Client: How can a nanobody grip a surface that mixes charged side chains with greasy patches? My target is a RidA family protein from Alphaproteobacteria.

Target: MHRKIRPAELRTNPNYSHGIEVAPGNRFLAVAGQTGQRPDGSVPDGIAAQADLAWANVLTVLRETGMGPEHIVHYTSYIVSGVDTGPYDEARLRHLGAARPASTKIIVAGLARPELLCEVQAFAAAPVGTEEPVV

Starting nanobody: EVQLVESGGGLVQAGGSLRLFCAASGFLLGYFDVAWLRQAPGKRREWVALISIEGRALYADSVKDRFTISRDNAKNTVSLQMNSLKPEDTAIYFCARAANFRATLWGQGTQVTVSS

Backbone model:
């Protein structure tokens, strides 16, 4: 798929790649920041439920363009200060499955709504012309 | 490693039944539609069934009322129950991860042979 970049000179981390290289011939997708919001705008209580929903929303955007988590190039995690990051990390790894994109994780003072505890933005890429009709 | 693996194929007499399975590894299958297609020798691959992420099933006319597609997201699998099998159902059966009726990932296929 995309080339994972893990230089021997850098500290090894099994949860992400240091870089993801995308070759020519790929279409690009920018995924707007996804939070733990339902379609009606309601927000579930707690970081575990919000992280699960934020990552589900990322996967929904990917699916609309024929992509899966393996096509994520880079994502950024924003987590509100004071929140237990463990349940967020669990949801992230579960939704990524085997994918190990490049990653940034940032602790922030707050998000656009005070009840939001996390947000994920992502960039993805997939080869053009590889989708086939099923019907 | 993101993959789909089909299983459950084999030889069965006409009128018999088989259950095929499609297992995903490396990603959550529940976030995608899943299709079954088949390819008989010398023929083009044809659509058989699709199950949406919401669990809605669609079938090709040739298999309607004989085949049932279902999903088990806890096991990360989709299955195809095939009843009242006919010799013309003989084919390699493939599962595919789909979105908007387009395949984004394919399995390697499993052979189904229906004898007279």
């Amino acid at each position: 798929m995309h080339r994972k970049i893990r230089p021997a000179e850098l500290r090894t981390n099994p949860n992400y790649s240091h870089g993801i290289e995308v070759a020519p011939g790929n279409r690009f997708l920018a995924v707007a920041g996804q939070t733990g919001q339902r379609p009606d705008g309601s927000v579930p209580d707690g970081i575990a439920a919000q992280a699960d929903l934020a990552w589900a929303n990322v996967l929904t955007v990917l699916r609309e363009t024929g992509m899966g988590p393996e096509h994520i190039v880079h994502y950024t995690s924003y987590i509100v200060s004071g929140v237990d990051t463990g349940p967020y990390d669990e949801a992230r790894l579960r939704h990524l499955g085997a994918a190990r994109p490049a990653s940034t994780k940032i602790i922030v003072a707050g998000l656009a709504r005070p009840e939001l505890l996390c947000e994920v933005q992502a960039f993805a890429a997939a080869p053009v012309g590889t989708e086939e009709p099923v019907v | 490693e993101v993959q789909l693996v089909e299983s459950g194929g084999g030889l069965v007499q006409a009128g018999g039944s088989l259950r095929l399975f499609c297992a995903a590894s490396g990603f959550l299958l529940g976030y995608f539609d899943v299709a079954w297609l088949r390819q008989a020798p010398g023929k083009r691959r044809e659509w058989v069934a699709l199950i949406s992420i919401e669990g809605r099933a669609l079938y090709a006319d040739s298999v309607k009322d004989r085949f049932t597609i279902s999903r088990d997201n806890a096991k990360n699998t989709v299955s195809l129950q095939m009843n009242s099998l006919k010799p013309e159902d003989t084919a390699i059966y493939f599962c595919a991860r789909a979105a908007n009726f387009r395949a984004t990932l394919w399995g390697q296929g499993t052979q189904v042979t229906v004898s007279s």

Residues are numbered sequentially along each chain, not by an antibody scheme.

Consultant: It has to cover the nonpolar patches while accommodating the charges. Here CDR1 lies against the target's helices, while CDR3 and the framework meet its C-terminal tail, E131 to V135. Every structure and outcome I describe is computed, not measured. Each variant is compared with the template, the best design so far.

Client: Start with R102→Q in CDR3. Is binding stronger or weaker?

Consultant: Much weaker, by prediction. R102 forms a salt bridge with target E131, hydrogen bonds to its backbone and rests against target P133. Neutral glutamine only grazes the tail, which suggests this acidic stretch favors a positive partner.

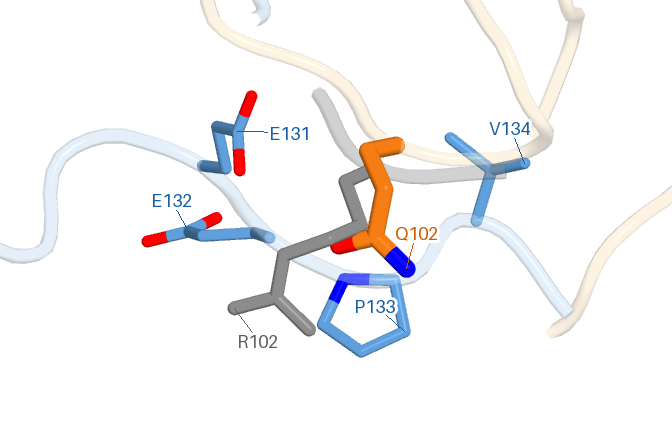
R102→Q beside target E131 to V134, with the old side chain gray, the new one orange and target residues blue. Here and below, any dashes link polar atoms that lie close in one sampled model; the text goes by what most predictions agree on, which may be fewer bonds.

Client: Is G26→V in CDR1 likely to hurt the interaction?

Consultant: Yes, it is predicted to. Valine keeps the backbone hydrogen bond to target A98 and adds packing there, so the contacts don't explain the loss. The loop may need a backbone shape that glycine adopts more easily.

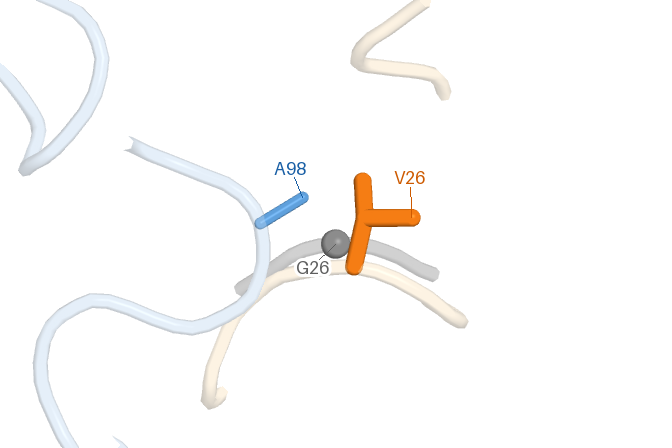
G26→V beside target A98.

Client: Say whether F32→W + A99→D, in CDR1 and CDR3, raises binding.

Consultant: It doesn't; predicted binding falls sharply. Tryptophan keeps the contacts with target R63 and G68 and adds M67, while aspartate forms a salt bridge with R63. Framework W47 loses target V134. Crowding or the cost of burying a charge could outweigh the gains, but neither edit can be singled out.

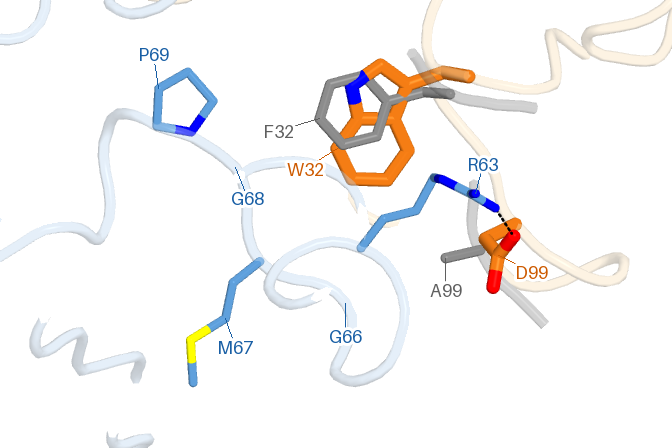
F32→W + A99→D near target R63, M67 and G68.

Client: Is binding impaired by A99→Y + F101→W, both in CDR3?

Consultant: No, it is predicted to improve. Alanine touched only target R63, whereas tyrosine also reaches E64. Tryptophan keeps the backbone hydrogen bond to target V134 and extends its packing from V135 to both valines. Broader coverage plausibly helps, though the credit belongs to the pair. Both edits enter the template.

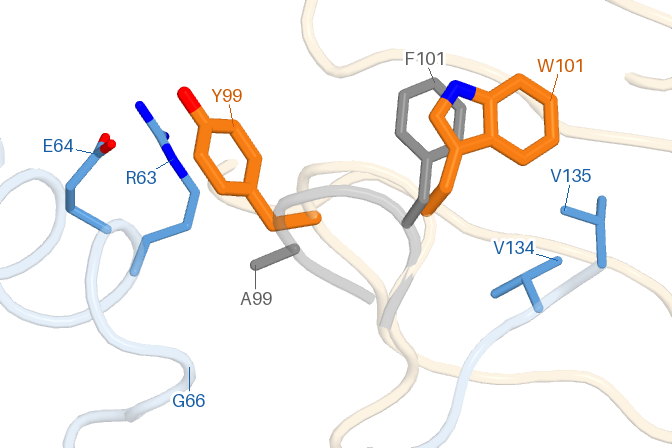
A99→Y + F101→W with target R63, E64, V134 and V135.

Client: How would Y31→F in CDR1 change the interaction?

Consultant: It would strengthen it, according to the prediction. The ring still lies against target A56, L59 and H95, and the backbone still bonds to target R63. Only the hydrogen bond to H95 goes. This largely nonpolar patch probably prefers a ring without a hydroxyl. F31 joins the template.

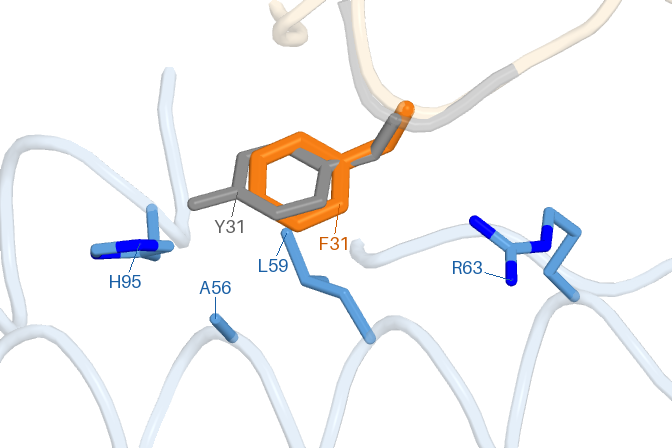
Y31→F against target A56, L59, R63 and H95.

Client: Stronger or weaker with L28→N + Y99→V, in CDR1 and CDR3?

Consultant: Far weaker in the prediction. L28 rested on target H95, and Y99 on target R63 and E64. The variant has no reliable modelled placement, so I can't describe new contacts or say which edit is responsible.

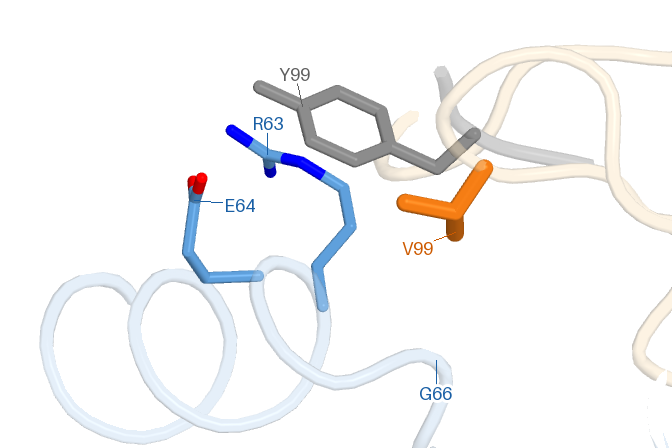
Y99→V, one of the paired edits, near target R63 and E64.

Client: Would R102→Y harm the interaction?

Consultant: Yes, severely, as modelled. Tyrosine lies along target E131, E132 and P133 but gives up arginine's salt bridge and backbone hydrogen bond to E131. As with glutamine, the positive charge is gone, and packing apparently cannot replace it.

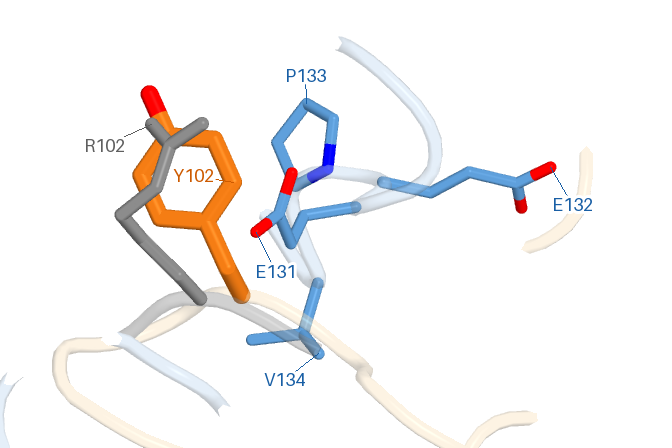
R102→Y along target E131, E132 and P133.

Client: Does F31→G raise binding?

Consultant: No, it lowers predicted binding greatly. The backbone bond to target R63 survives, but nothing now covers target A56, L59 and H95. That points to the ring as the main contribution of this position.

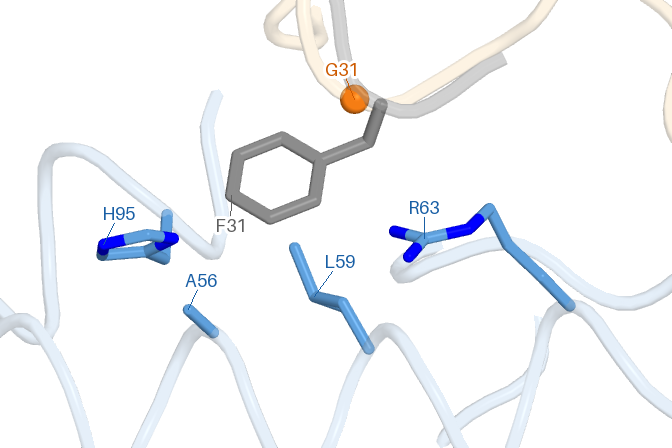
F31→G facing target A56, L59, R63 and H95.

Client: Does F32→P impair binding?

Consultant: Yes, the predicted loss is large. F32 lay against target R63, and with proline no trustworthy binding arrangement emerges. Proline removes the ring and restricts the backbone, either of which might unsettle CDR1.

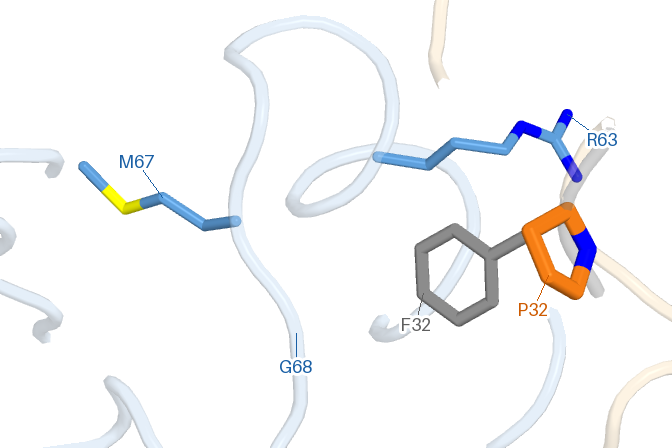
F32→P laid onto the template's pose, near target R63, M67 and G68.

Client: What would T104→N in CDR3 do to the interaction?

Consultant: It is expected to strengthen it. Threonine touched target G66 and E131. Asparagine keeps only G66, while the binder's R102 gains packing against E131. Perhaps the edit lets arginine settle closer, though the contacts offer no firm explanation. N104 is carried forward.

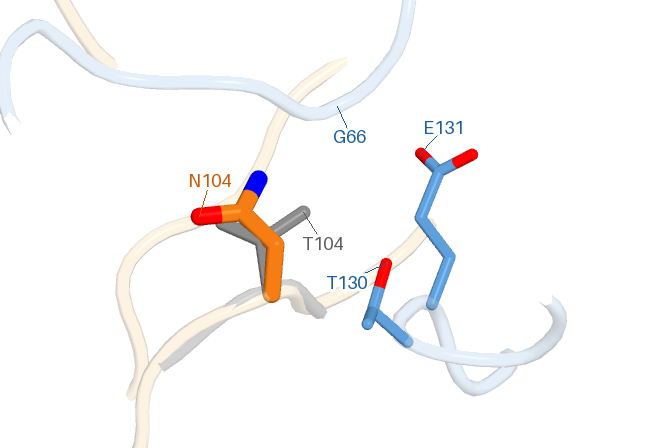
T104→N near target G66, T130 and E131.

Client: Is Y99→F + R102→K stronger or weaker?

Consultant: Neither; the prediction is about equal, so the template stays. Phenylalanine covers target R63 and E64 as tyrosine did. Lysine touches target E131 without the salt bridge, and framework W106 gains a hydrogen bond to target E132. Given the glutamine and tyrosine results at 102, a nearby positive charge may matter more than that particular bridge.

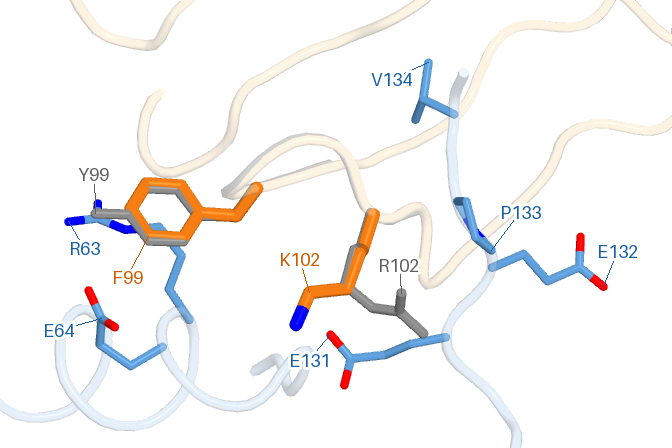
Y99→F + R102→K with target R63, E64, E131 and E132.

Client: Is Y99→S likely to hurt?

Consultant: No, predicted binding stays about the same, and the template keeps tyrosine. Serine gives up target E64 but still touches R63 and hydrogen bonds to its backbone. The binder's N100 gains a bond to the backbone of E64, while R102 loses its salt bridge. Polar contacts seem able to stand in for the ring.

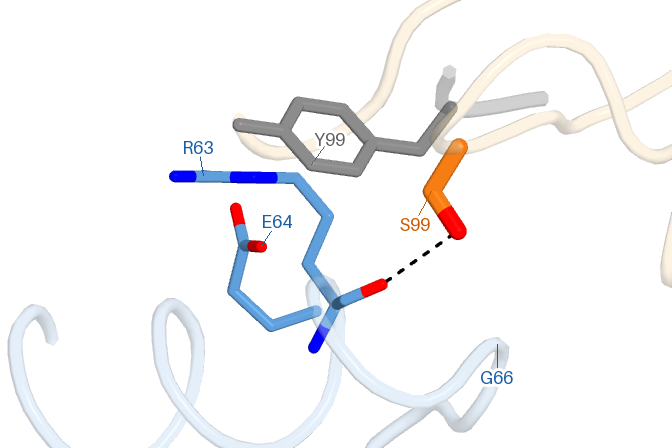
Y99→S near target R63, E64 and G66.

Client: Tell me whether R97→K in CDR3 raises binding.

Consultant: It doesn't; modelled binding drops steeply, although both residues form a salt bridge with target E70. Nearby, the binder's N104 shifts its contacts and W106 loses its packing on target E132. Arginine's longer reach and flat, branched tip may hold this region in a way that charge alone cannot.

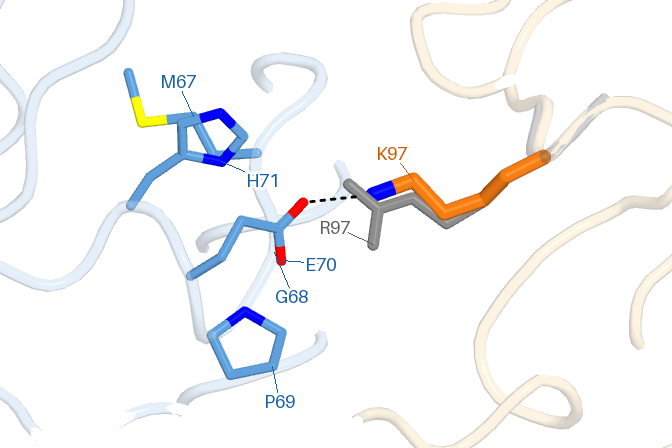
R97→K near target P69, E70 and H71.

Client: Is binding impaired by F32→N?

Consultant: Yes, heavily, by prediction. Phenylalanine rests against target R63, which the smaller, polar asparagine hardly reaches. An aromatic face suits arginine's long side chain, and losing it is the likely cost.

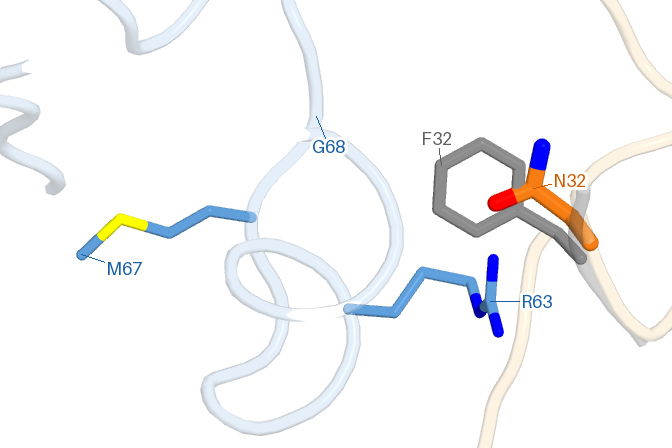
F32→N near target R63, M67 and G68.

Client: How would L28→M change the interaction?

Consultant: Probably very little; the prediction is about level. Methionine lies against target R94 and H95 just as leucine does, so a nonpolar chain of similar size seems sufficient. The template retains leucine.

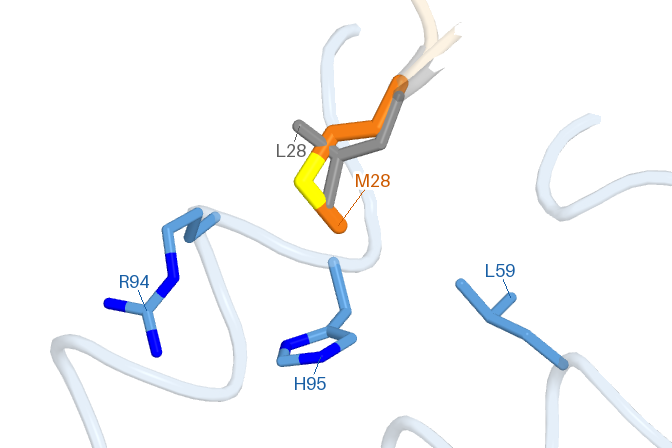
L28→M beside target L59, R94 and H95.

Client: Stronger or weaker for Y99→R + N100→Y in CDR3?

Consultant: Weaker, as computed. Where Y99 packed against target R63 and E64, arginine forms a salt bridge with E64 but brings positive charge close to R63. N100 only brushed E64, whereas tyrosine packs against it and hydrogen bonds to it. Charge repulsion may outweigh these gains, but the edits aren't tested separately.

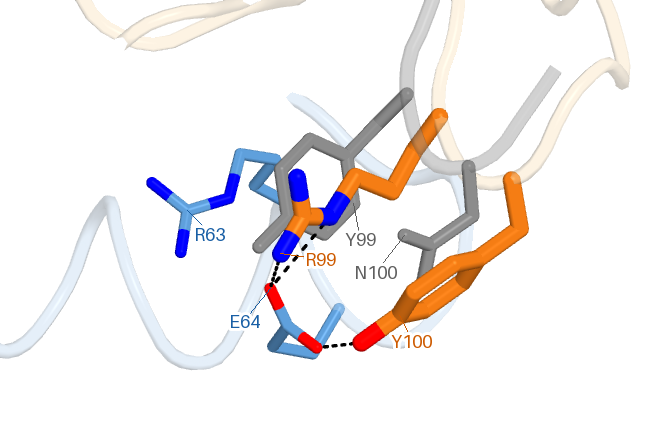
Y99→R + N100→Y with target R63 and E64.

Client: Would A98→F, in the binder's CDR3, hurt the interaction?

Consultant: Yes, it is predicted to hurt greatly. The alanine has only glancing contact with target V134, and the variant yields no dependable model of the complex. There may be no room for a ring at the base of this loop.

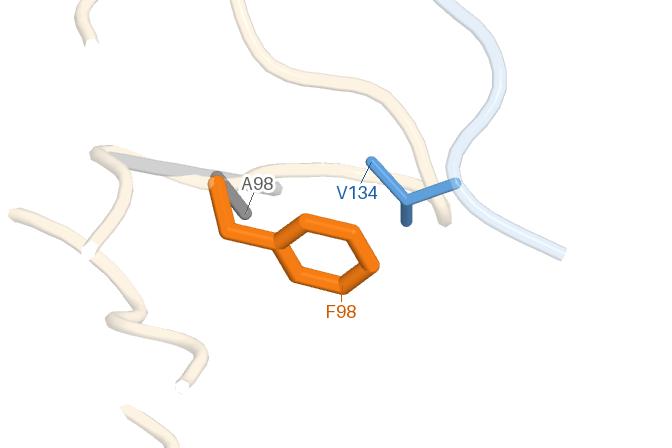
The binder's A98→F near target V134.

Client: Does F31→I raise binding?

Consultant: No, predicted binding falls, though less than with glycine. Isoleucine keeps target L59 and the backbone bond to R63 but misses A56 and H95. Being nonpolar seems insufficient without the breadth to span the patch.

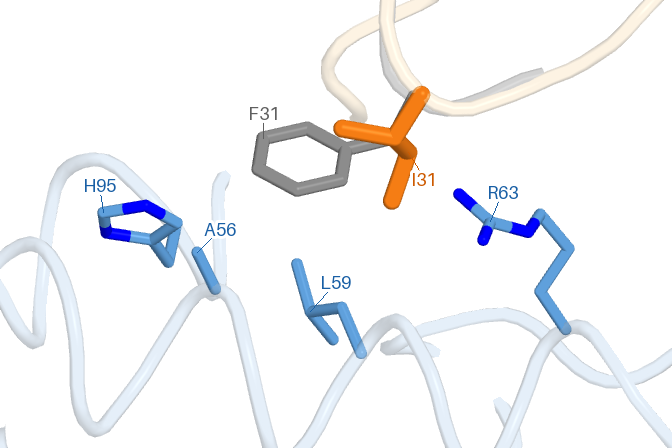
F31→I against target A56, L59, R63 and H95.

Client: Which design comes out best overall?

Consultant: The template carrying Y31→F + A99→Y + F101→W + T104→N. It is predicted to bind far better than the start, with a confidently modelled interface.

Final design: EVQLVESGGGLVQAGGSLRLFCAASGFLLGFFDVAWLRQAPGKRREWVALISIEGRALYADSVKDRFTISRDNAKNTVSLQMNSLKPEDTAIYFCARAYNWRANLWGQGTQVTVSS

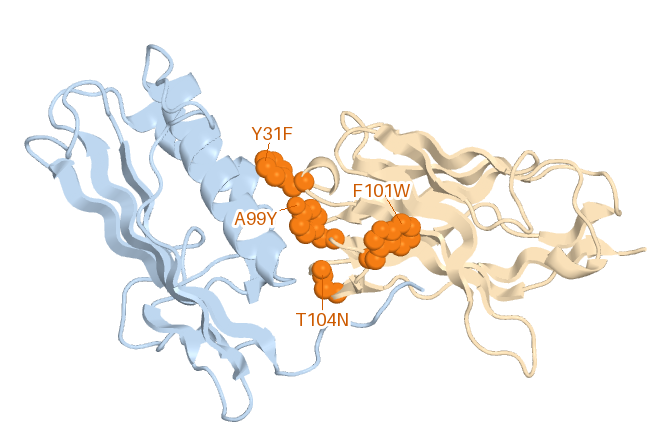
The whole final complex, with the target pale blue, the binder pale orange and side chains that differ from the start as orange spheres.

Client: So what does this target want from a binder?

Consultant: On the helical face, the predictions favor a broad nonpolar ring at binder position 31, phenylalanine at 32 against target R63, and arginine at 97 opposite target E70. Leucine or methionine serves at 28. Position 99 accepts an aromatic ring or serine, although both variants with a charge there, each carrying a second edit, fare worse.

Along the target's tail, they favor a positive side chain at binder position 102, with asparagine nearby at 104. Binder W101, which arrived together with Y99, joins framework L37 and W47 around the target's terminal valines, while the backbones of 101 and 103 hydrogen bond to the tail.

They argue against enlarging the binder's G26 or A98, removing the ring at 31 or 32, shortening R97 to lysine, or making 102 neutral. Extra contacts alone do not ensure better predicted binding; each side chain has to suit the shape and charge of its surroundings.